Designing a nanobody against an ATP synthase delta/epsilon protein

The target is a Chloroflexota protein containing the N-terminal domain of the ATP synthase F1 delta/epsilon subunit. The site lies mostly on its beta strands, where hydrophobic side chains sit beside a few polar ones.

Target sequence: MATEPIHLVVLTPSEVLLASSQVKQVHAHLADGGSIGILPRHAPLIAETVAAPLTYVDEQGRHTLELEPGILHIDRSGVTVLTSGRSHPAQAAQSPVEQADS

Starting nanobody (VHH): QVQLVESGGGLVQPGGSLRLSCAASGRGGRLTNFILLAWFRQAPGQGLEAVATISVSGGTTYYADSVKGRFTISRDNSKNTLYLQMNSLRAEDTAVYYCAAVDLYYPPRAYWGQGTLVTVSS

Folding the sequences together gives this model.
């Protein structure tokens, strides 16, 4: 079972927020009210995202980016998110007790 | 370097139509070299909103619900130009419209135009 990792790229008009080729899974919230879990070799997709966390997992663990609405694109090259930027509340993605014992 | 230049904006009455163009140029700026082409818009006091997107390799499209059935994204590779046909325009379509292109090659990059203003008003 040799599963290639996901190539995840998150872009804004001015910068690359994330570029990683070692991602195991991605989770995103979509404008239709649902969410999507993305594993390697996911079928092609274009969808609109909402202002919400984008979560990804790599060898270092689970990571979260708080993003403004945008576009999620999945194809053979990987997963690309194009967004206007991060949601900017100071430390908003931080939860004081969230992963105390996960 | 890649350059995107929008045109076709202007003042139009509700129910009218406009066609926006986004001409791409520069080294590496062939539309077939991007993975994703899109139109975004920003209304006064609002954030940037995705309007329409085309996946270059698959030809698949996505439209925001607010424009579905009224707007059509398309491209002409021989003219290296992306288009947005906007029909049945409404006051809430008033915004600056930007085209965007995503290249994953050297290194990942989003290119954006300067924007073109569309005003829908009677």
């Amino acid at each position: 079972m040799a599963t290639e990792p996901i190539h995840l790229v998150v872009l804004t008009p001015s910068e690359v927020l994330l570029a990683s080729s070692q991602v195991k899974q991605v989770h995103a919230h979509l404008a239709d009210g649902g969410s999507i879990g993305i594993l390697p070799r996911h079928a092609p997709l274009i969808a609109e995202t909402v202002a919400a966390p984008l979560t990804y997992v790599d060898e270092q663990g689970r990571h979260t980016l708080e993003l403004e609405p945008g576009i999620l694109h999945i194809d053979r090259s990987g997963v690309t998110v194009l967004t206007s930027g991060r949601s900017h509340p100071a430390q908003a993605a931080q939860s004081p007790v969230e992963q105390a014992d996960s | 370097q890649v350059q995107l230049v929008e045109s076709g904006g202007g003042l139009v009455q509700p129910g009218g139509s406009l066609r926006l163009s986004c001409a791409a140029s520069g080294r590496g700026g062939r539309l077939t070299n991007f993975i994703l082409l899109a139109w975004f818009r920003q209304a006064p006091g609002q954030g940037l909103e995705a309007v329409a997107t085309i996946s270059v390799s698959g030809g698949t499209t996505y439209y925001a619900d607010s424009v579905k059935g009224r707007f059509t994204i398309s491209r002409d590779n021989s003219k290296n130009t992306l288009y947005l046909q906007m029909n049945s325009l409404r006051a809430e379509d008033t915004a600056v419209y930007y085209c965007a292109a995503v290249d994953l090659y050297y290194p990942p990059r989003a290119y954006w135009g300067q924007g073109t203003l569309v005003t829908v008003s009677s």

Numbering is sequential along each chain and follows no antibody scheme. Every structure and effect on binding here is computed from a model of the interface, not measured. Each step modifies the best design so far and is compared with it.

1. Binder Tyr62, in CDR2, lies against target Ile46, Ala47, Glu48 and Ile71, and hydrogen-bonds to Glu48. Does Y62N weaken or strengthen binding? Prediction: It weakens it. Asparagine only grazes target residues 46 to 48 and loses the hydrogen bond. Binder Thr53 picks up target Ile71, but that apparently cannot replace a broad aromatic ring.

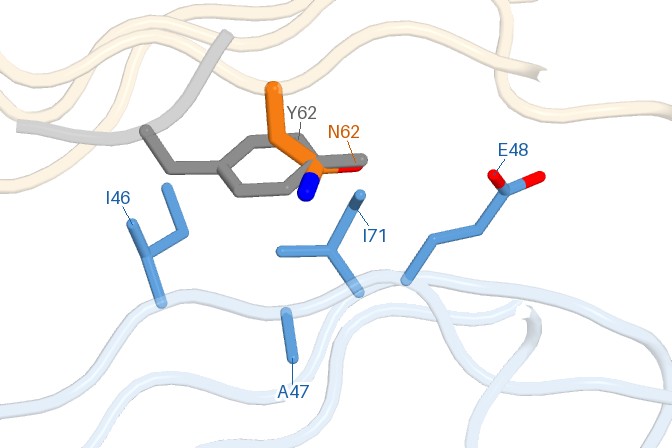
Y62N beside target Ile46, Ala47, Glu48 and Ile71, with the old side chain gray, the new one orange and target residues blue. Dashes in these pictures mark polar contacts in a single prediction; a bond that most other predictions lack is treated as absent in the text.

2. Binder Leu104, in CDR3, rests on target Val9. Can L104I be regarded as beneficial? Prediction: No, it is strongly detrimental. Isoleucine keeps no stable contact with the target. The two residues are similarly hydrophobic, so shape probably matters: isoleucine branches closer to the backbone.

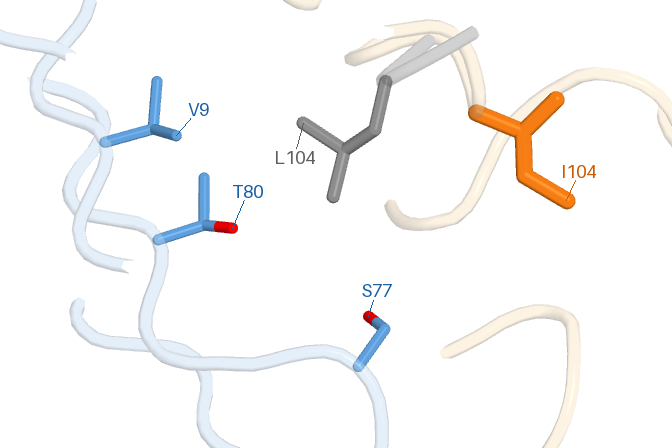
L104I with target Val9, Ser77 and Thr80.

3. Does binding survive L104G, which removes that same side chain from target Val9? Prediction: No, it weakens greatly. Glycine makes no lasting contact and the nanobody shifts, bringing its Tyr106 onto target His7 and Ser21 while its Thr53 leaves target Ile46. The leucine seems to help anchor CDR3.

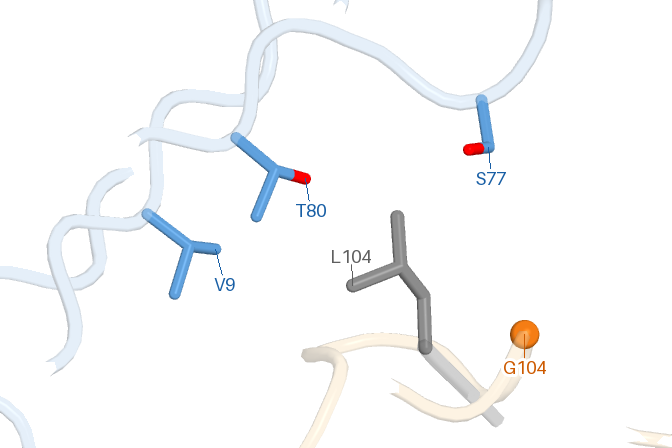
L104G with target Val9, Ser77 and Thr80.

4. In the binder's CDR3, Val102 touches target Leu11 and Leu82, Leu104 touches target Val9, and Ala110 touches target Leu11. Is V102M/L104F/A110Y worth synthesizing for tighter binding? Prediction: No, it probably binds far worse. No reliable bound arrangement emerges. Three larger side chains may overcrowd the strands, though none can be blamed individually.

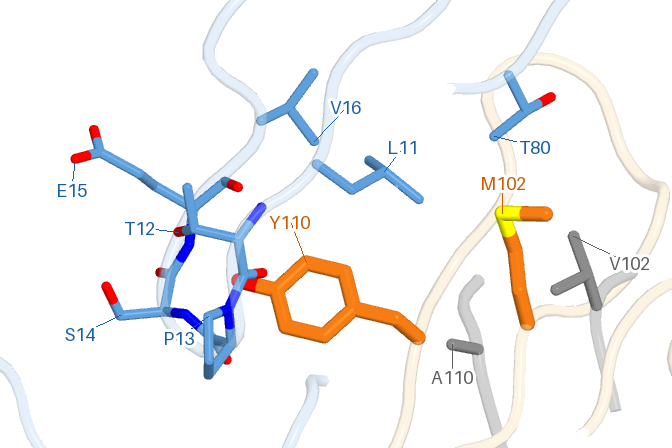
A110Y and V102M with target Leu11 through Val16 and Thr80.

5. Binder Ala100, at the base of CDR3, just brushes target Leu82. Does A100Y weaken or strengthen binding? Prediction: It weakens it sharply. The nanobody can no longer be placed with confidence. A light contact need not mean spare room, and the ring probably does not fit.

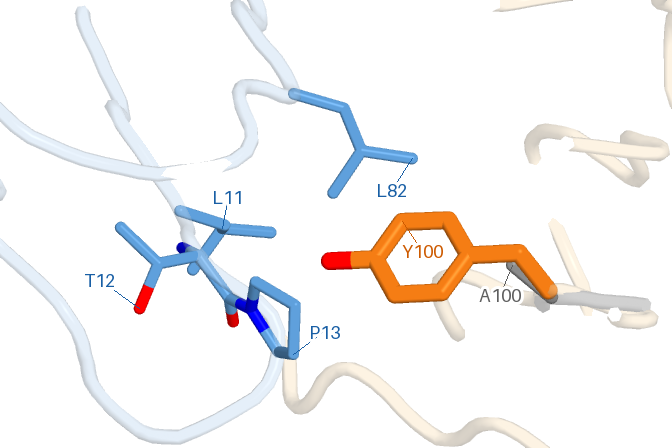
A100Y, laid onto the earlier design's pose, with target Leu11, Thr12, Pro13 and Leu82.

6. Binder Ser57 grazes target Asp75, Tyr62 covers target residues 46 to 48 and Ile71, and Pro108, in CDR3, meets target Val9. Is S57D/Y62L/P108D beneficial? Prediction: No, it is very detrimental. Asp57 has no steady partner, Leu62 loses target Ile71 and the hydrogen bond, and Asp108 stays on target Val9. The binder shifts: its Thr53 and Val102 gain target Ile71 and Thr80 respectively, but its Leu104 leaves Val9. Negative charges near an acid and a hydrophobic residue could both contribute.

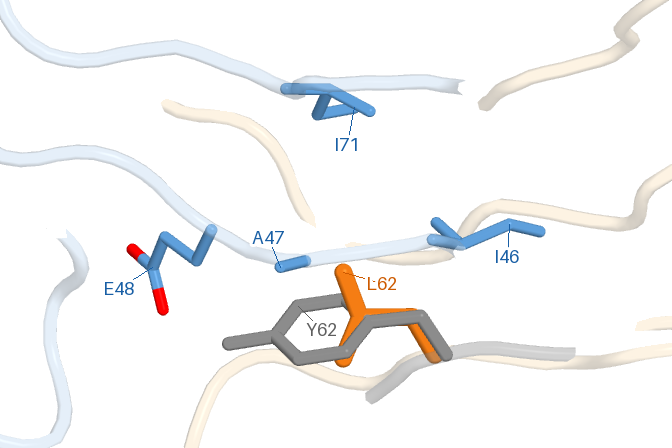
Y62L with target Ile46, Ala47, Glu48 and Ile71.

7. Binder Leu36, in CDR1, leans on target His73, Ser55 hydrogen-bonds to that histidine and touches target Ile46, and Pro108 sits on target Val9. Does binding survive L36S/S55L/P108F intact? Prediction: No, it weakens severely. The modelled complex becomes uncertain. Removing both the leucine and the hydroxyl that hold target His73 is one possible cause.

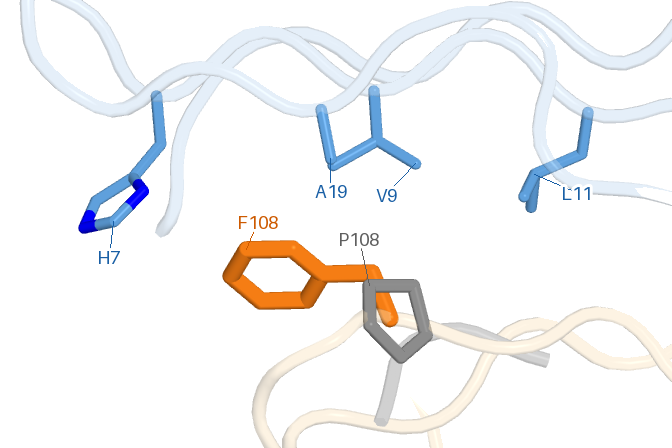
P108F with target His7, Val9, Leu11 and Ala19.

8. Binder Thr32 has no regular target contact, while Leu36 and Leu104 meet target His73 and Val9 respectively. Is T32S/L36V/L104A worth making? Prediction: No, it probably binds much worse. No convincing docking is found, perhaps because shortening both leucines withdraws packing from two parts of the site at once.

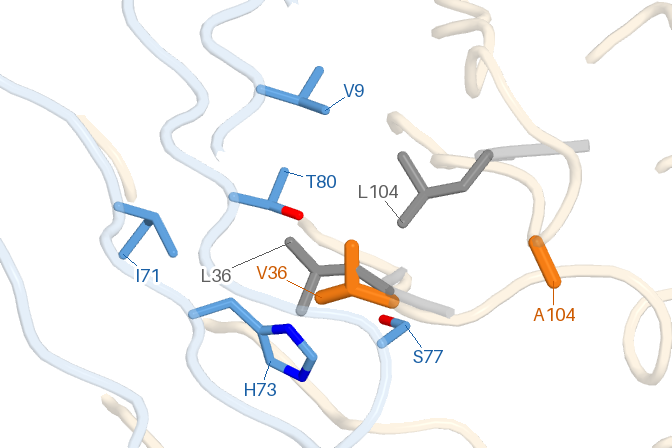
L36V and L104A, laid onto the earlier design's pose, with target Val9, Ile71, His73, Ser77 and Thr80.

9. Binder Leu36 packs only against target His73. Does L36F weaken or strengthen binding? Prediction: It strengthens it, and the substitution is kept. Phenylalanine spans target Ile71, His73, Thr80 and Leu82. Binder Tyr62 gives up target Ile71 and binder Val102 gives up target Leu82, but a flat nonpolar ring bridging the strands appears to more than compensate.

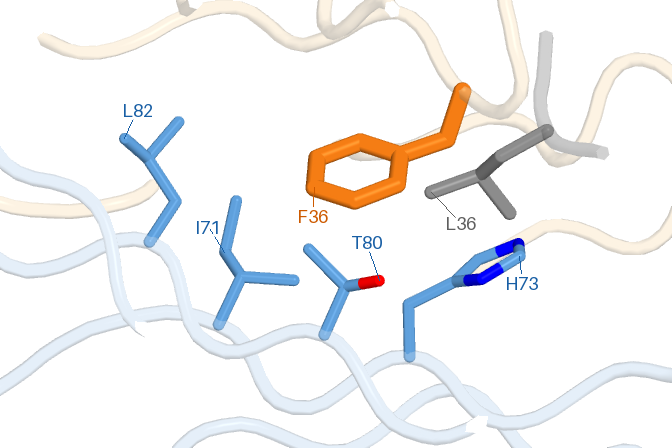
L36F with target Ile71, His73, Thr80 and Leu82.

10. Binder Gly58, in CDR2, has no consistent contact with the target. Can G58D be regarded as beneficial? Prediction: Yes, and it is carried forward. Aspartate merely skims target Pro44, so the contacts do not explain the gain.

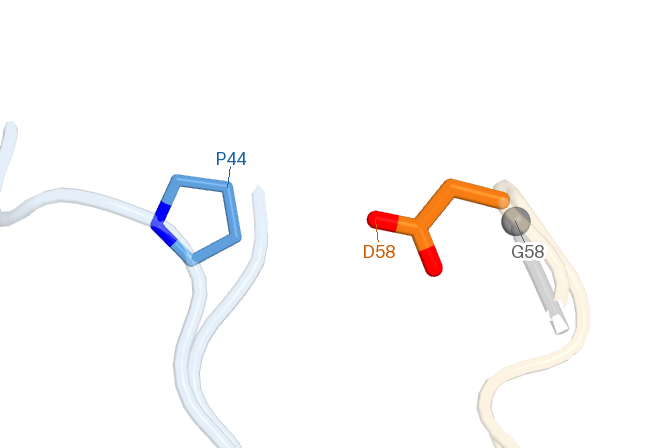
G58D with target Pro44.

11. Binder Ile35 now brushes target His73, Asp75 and Ser77, Tyr105 has no steady partner, and Ala110 rests on target Leu11. Does binding survive I35V/Y105S/A110S intact? Prediction: Yes, it improves, and all three are kept. Contacts at binder positions 35 and 105 are unchanged. Ser110 trades the packing for a hydrogen bond to the backbone of target Thr12, and binder Pro108 gains target Val16. That bond may help, but its share cannot be separated.

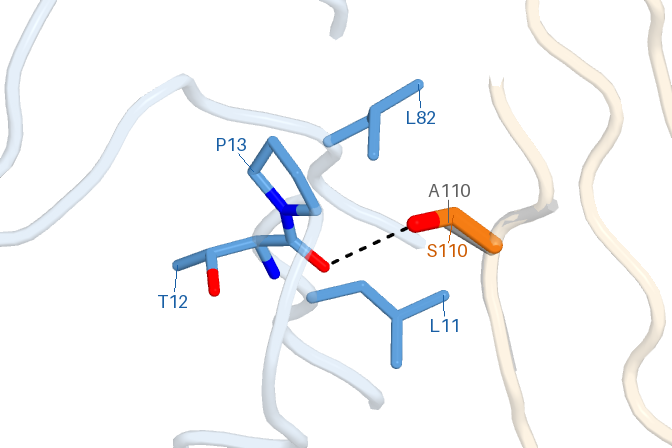
A110S with target Leu11, Thr12, Pro13 and Leu82.

12. Binder Ser55 hydrogen-bonds to target His73, Tyr62 covers target residues 46 to 48, and Pro108 touches target Val9 and Val16. Is S55I/Y62H/P108L worth synthesizing? Prediction: No, it probably binds far worse. Ile55 meets target Ile46 and His73 without a hydrogen bond, His62 keeps the tyrosine's partners, and Leu108 retains only target Val9, which binder Leu104 loses. Binder Glu49 also nears target Glu48, so repulsion may compound these losses.

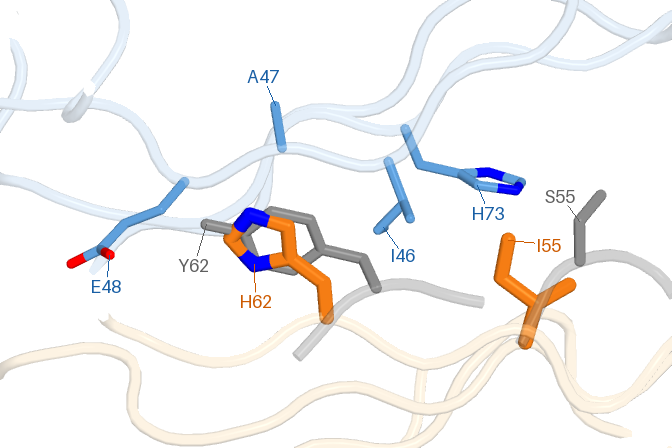
Y62H and S55I with target Ile46, Ala47, Glu48 and His73.

13. Binder Thr53, in CDR2, sits against target Ile46 and Ile71. Does T53L weaken or strengthen binding? Prediction: It weakens it. Leucine keeps both partners and binder Tyr62 even regains target Ile71, leaving the loss unexplained by contacts. A compact side chain may simply fit better.

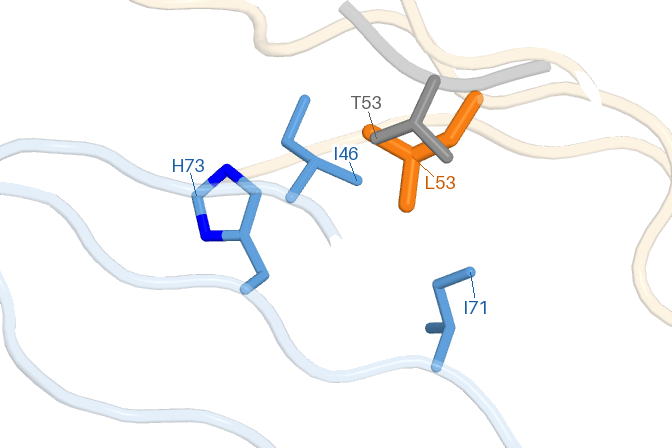
T53L with target Ile46, Ile71 and His73.

14. Binder Phe36 spans target Ile71, His73, Thr80 and Leu82, Thr61 grazes target Ile46, and Tyr62 covers target residues 46 to 48. Is F36Y/T61V/Y62F beneficial? Prediction: No, it is strongly detrimental. Tyr36 hydrogen-bonds to target Asp75 but leaves Ile71 and Leu82, Val61 makes no stable contact, and Phe62 adds target Ile71. The bond to target His73 passes from binder Ser55 to Thr53, and binder Ser110 gains target Leu11. The new hydroxyl may draw the ring off its hydrophobic partners, though its effect is not isolated.

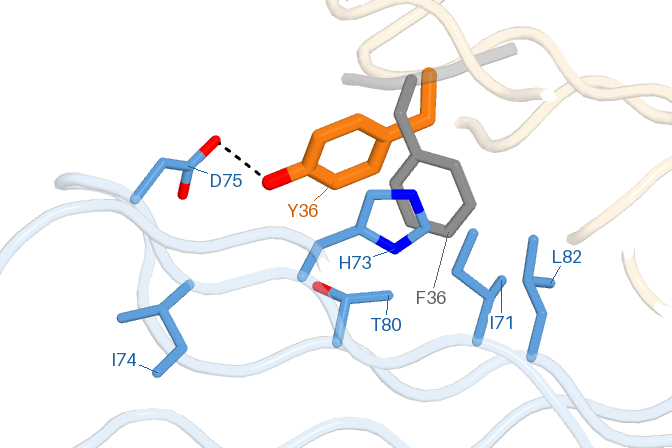
F36Y with target Ile71, His73, Asp75, Thr80 and Leu82.

15. Does binding survive F36L, which returns the ring lying across target Ile71, His73, Thr80 and Leu82 to leucine? Prediction: No, it weakens. Leucine holds only target His73, now joined by binder Val35. Binder Phe40, Thr53 and Pro108 lose target Ile71, Ile46 and Val16 respectively, suggesting that the ring helps seat the wider interface.

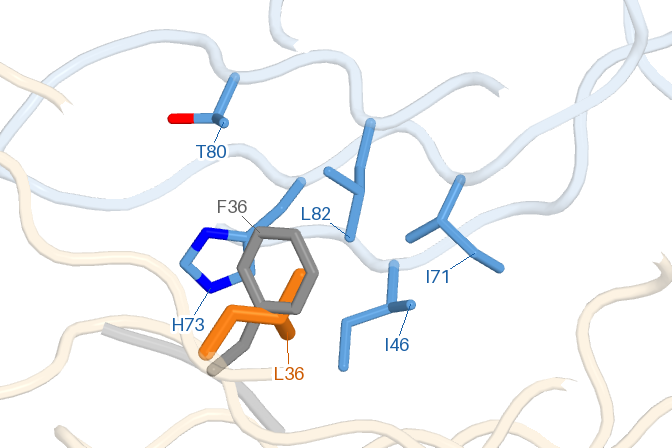
F36L with target Ile46, Ile71, His73, Thr80 and Leu82.

16. Binder Phe36 bridges the strands around target His73, Tyr62 covers target residues 46 to 48, and Arg109, in CDR3, skims target Leu11. Is F36Y/Y62N/R109I worth making? Prediction: No, it probably binds much worse. There is no trustworthy complex to inspect. Y62N was unfavorable alone and may contribute again.

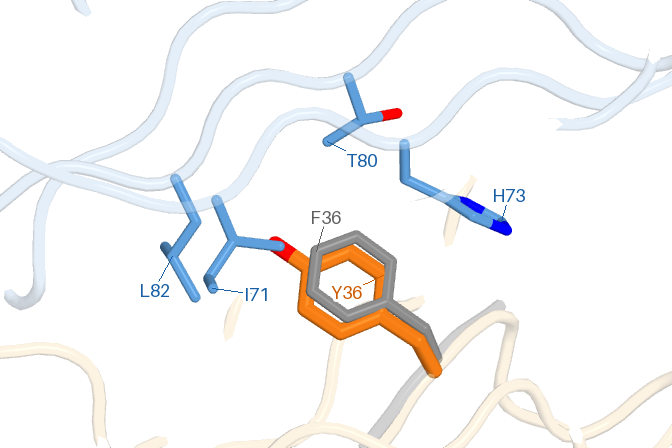
F36Y with target Ile71, His73, Thr80 and Leu82.

17. Binder Thr60, in CDR2, rests on target Ile46. Does T60D weaken or strengthen binding? Prediction: Neither; it is about steady, and threonine stays. Aspartate hardly reaches target Ile46, which suggests that this contact contributes little.

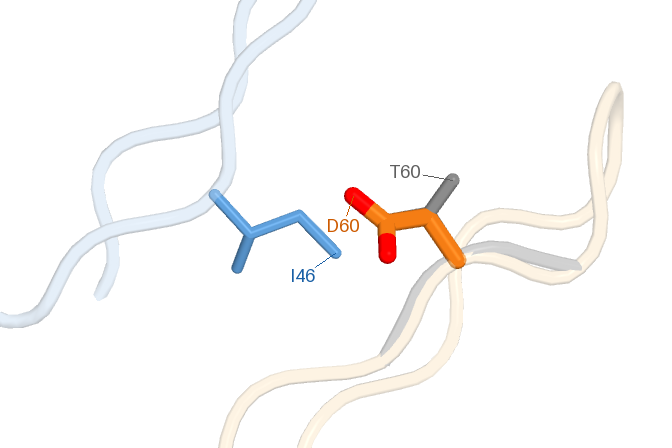
T60D with target Ile46.

The best design overall comes from step 11. It carries I35V/L36F/G58D/Y105S/A110S, has a confidently modelled interface, and is predicted to bind far better than the starting nanobody.

Final sequence: QVQLVESGGGLVQPGGSLRLSCAASGRGGRLTNFVFLAWFRQAPGQGLEAVATISVSDGTTYYADSVKGRFTISRDNSKNTLYLQMNSLRAEDTAVYYCAAVDLSYPPRSYWGQGTLVTVSS

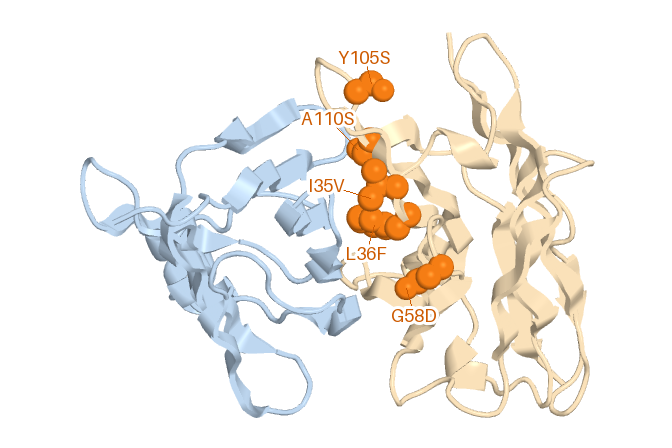
The final complex, with the target pale blue, the binder pale orange and side chains that differ from the start as orange spheres.

What, then, does this target want? The predictions favor close nonpolar packing across its strands. The clearest preferences are phenylalanine at binder position 36, over target Ile71, His73, Thr80 and Leu82; leucine at 104, on target Val9; tyrosine at 62, along target Ile46 to Glu48; and a compact threonine at 53. Binder Val102 and Pro108, with framework residues Phe40, Leu48, Ala50 and Trp112, extend this surface, although none is tested alone.

The favored design also has serines at binder positions 55 and 110, hydrogen-bonded to target His73 and the Thr12 backbone, though the evidence for both comes from combined substitutions. Aspartate is predicted to help at 58 and to be tolerated at 60. The predictions argue against bulk at 100, leucine at 53, asparagine at 62, and reshaping or removing binder Leu104. Less certainly, they also discourage tyrosine at 36 and replacement of binder Pro108.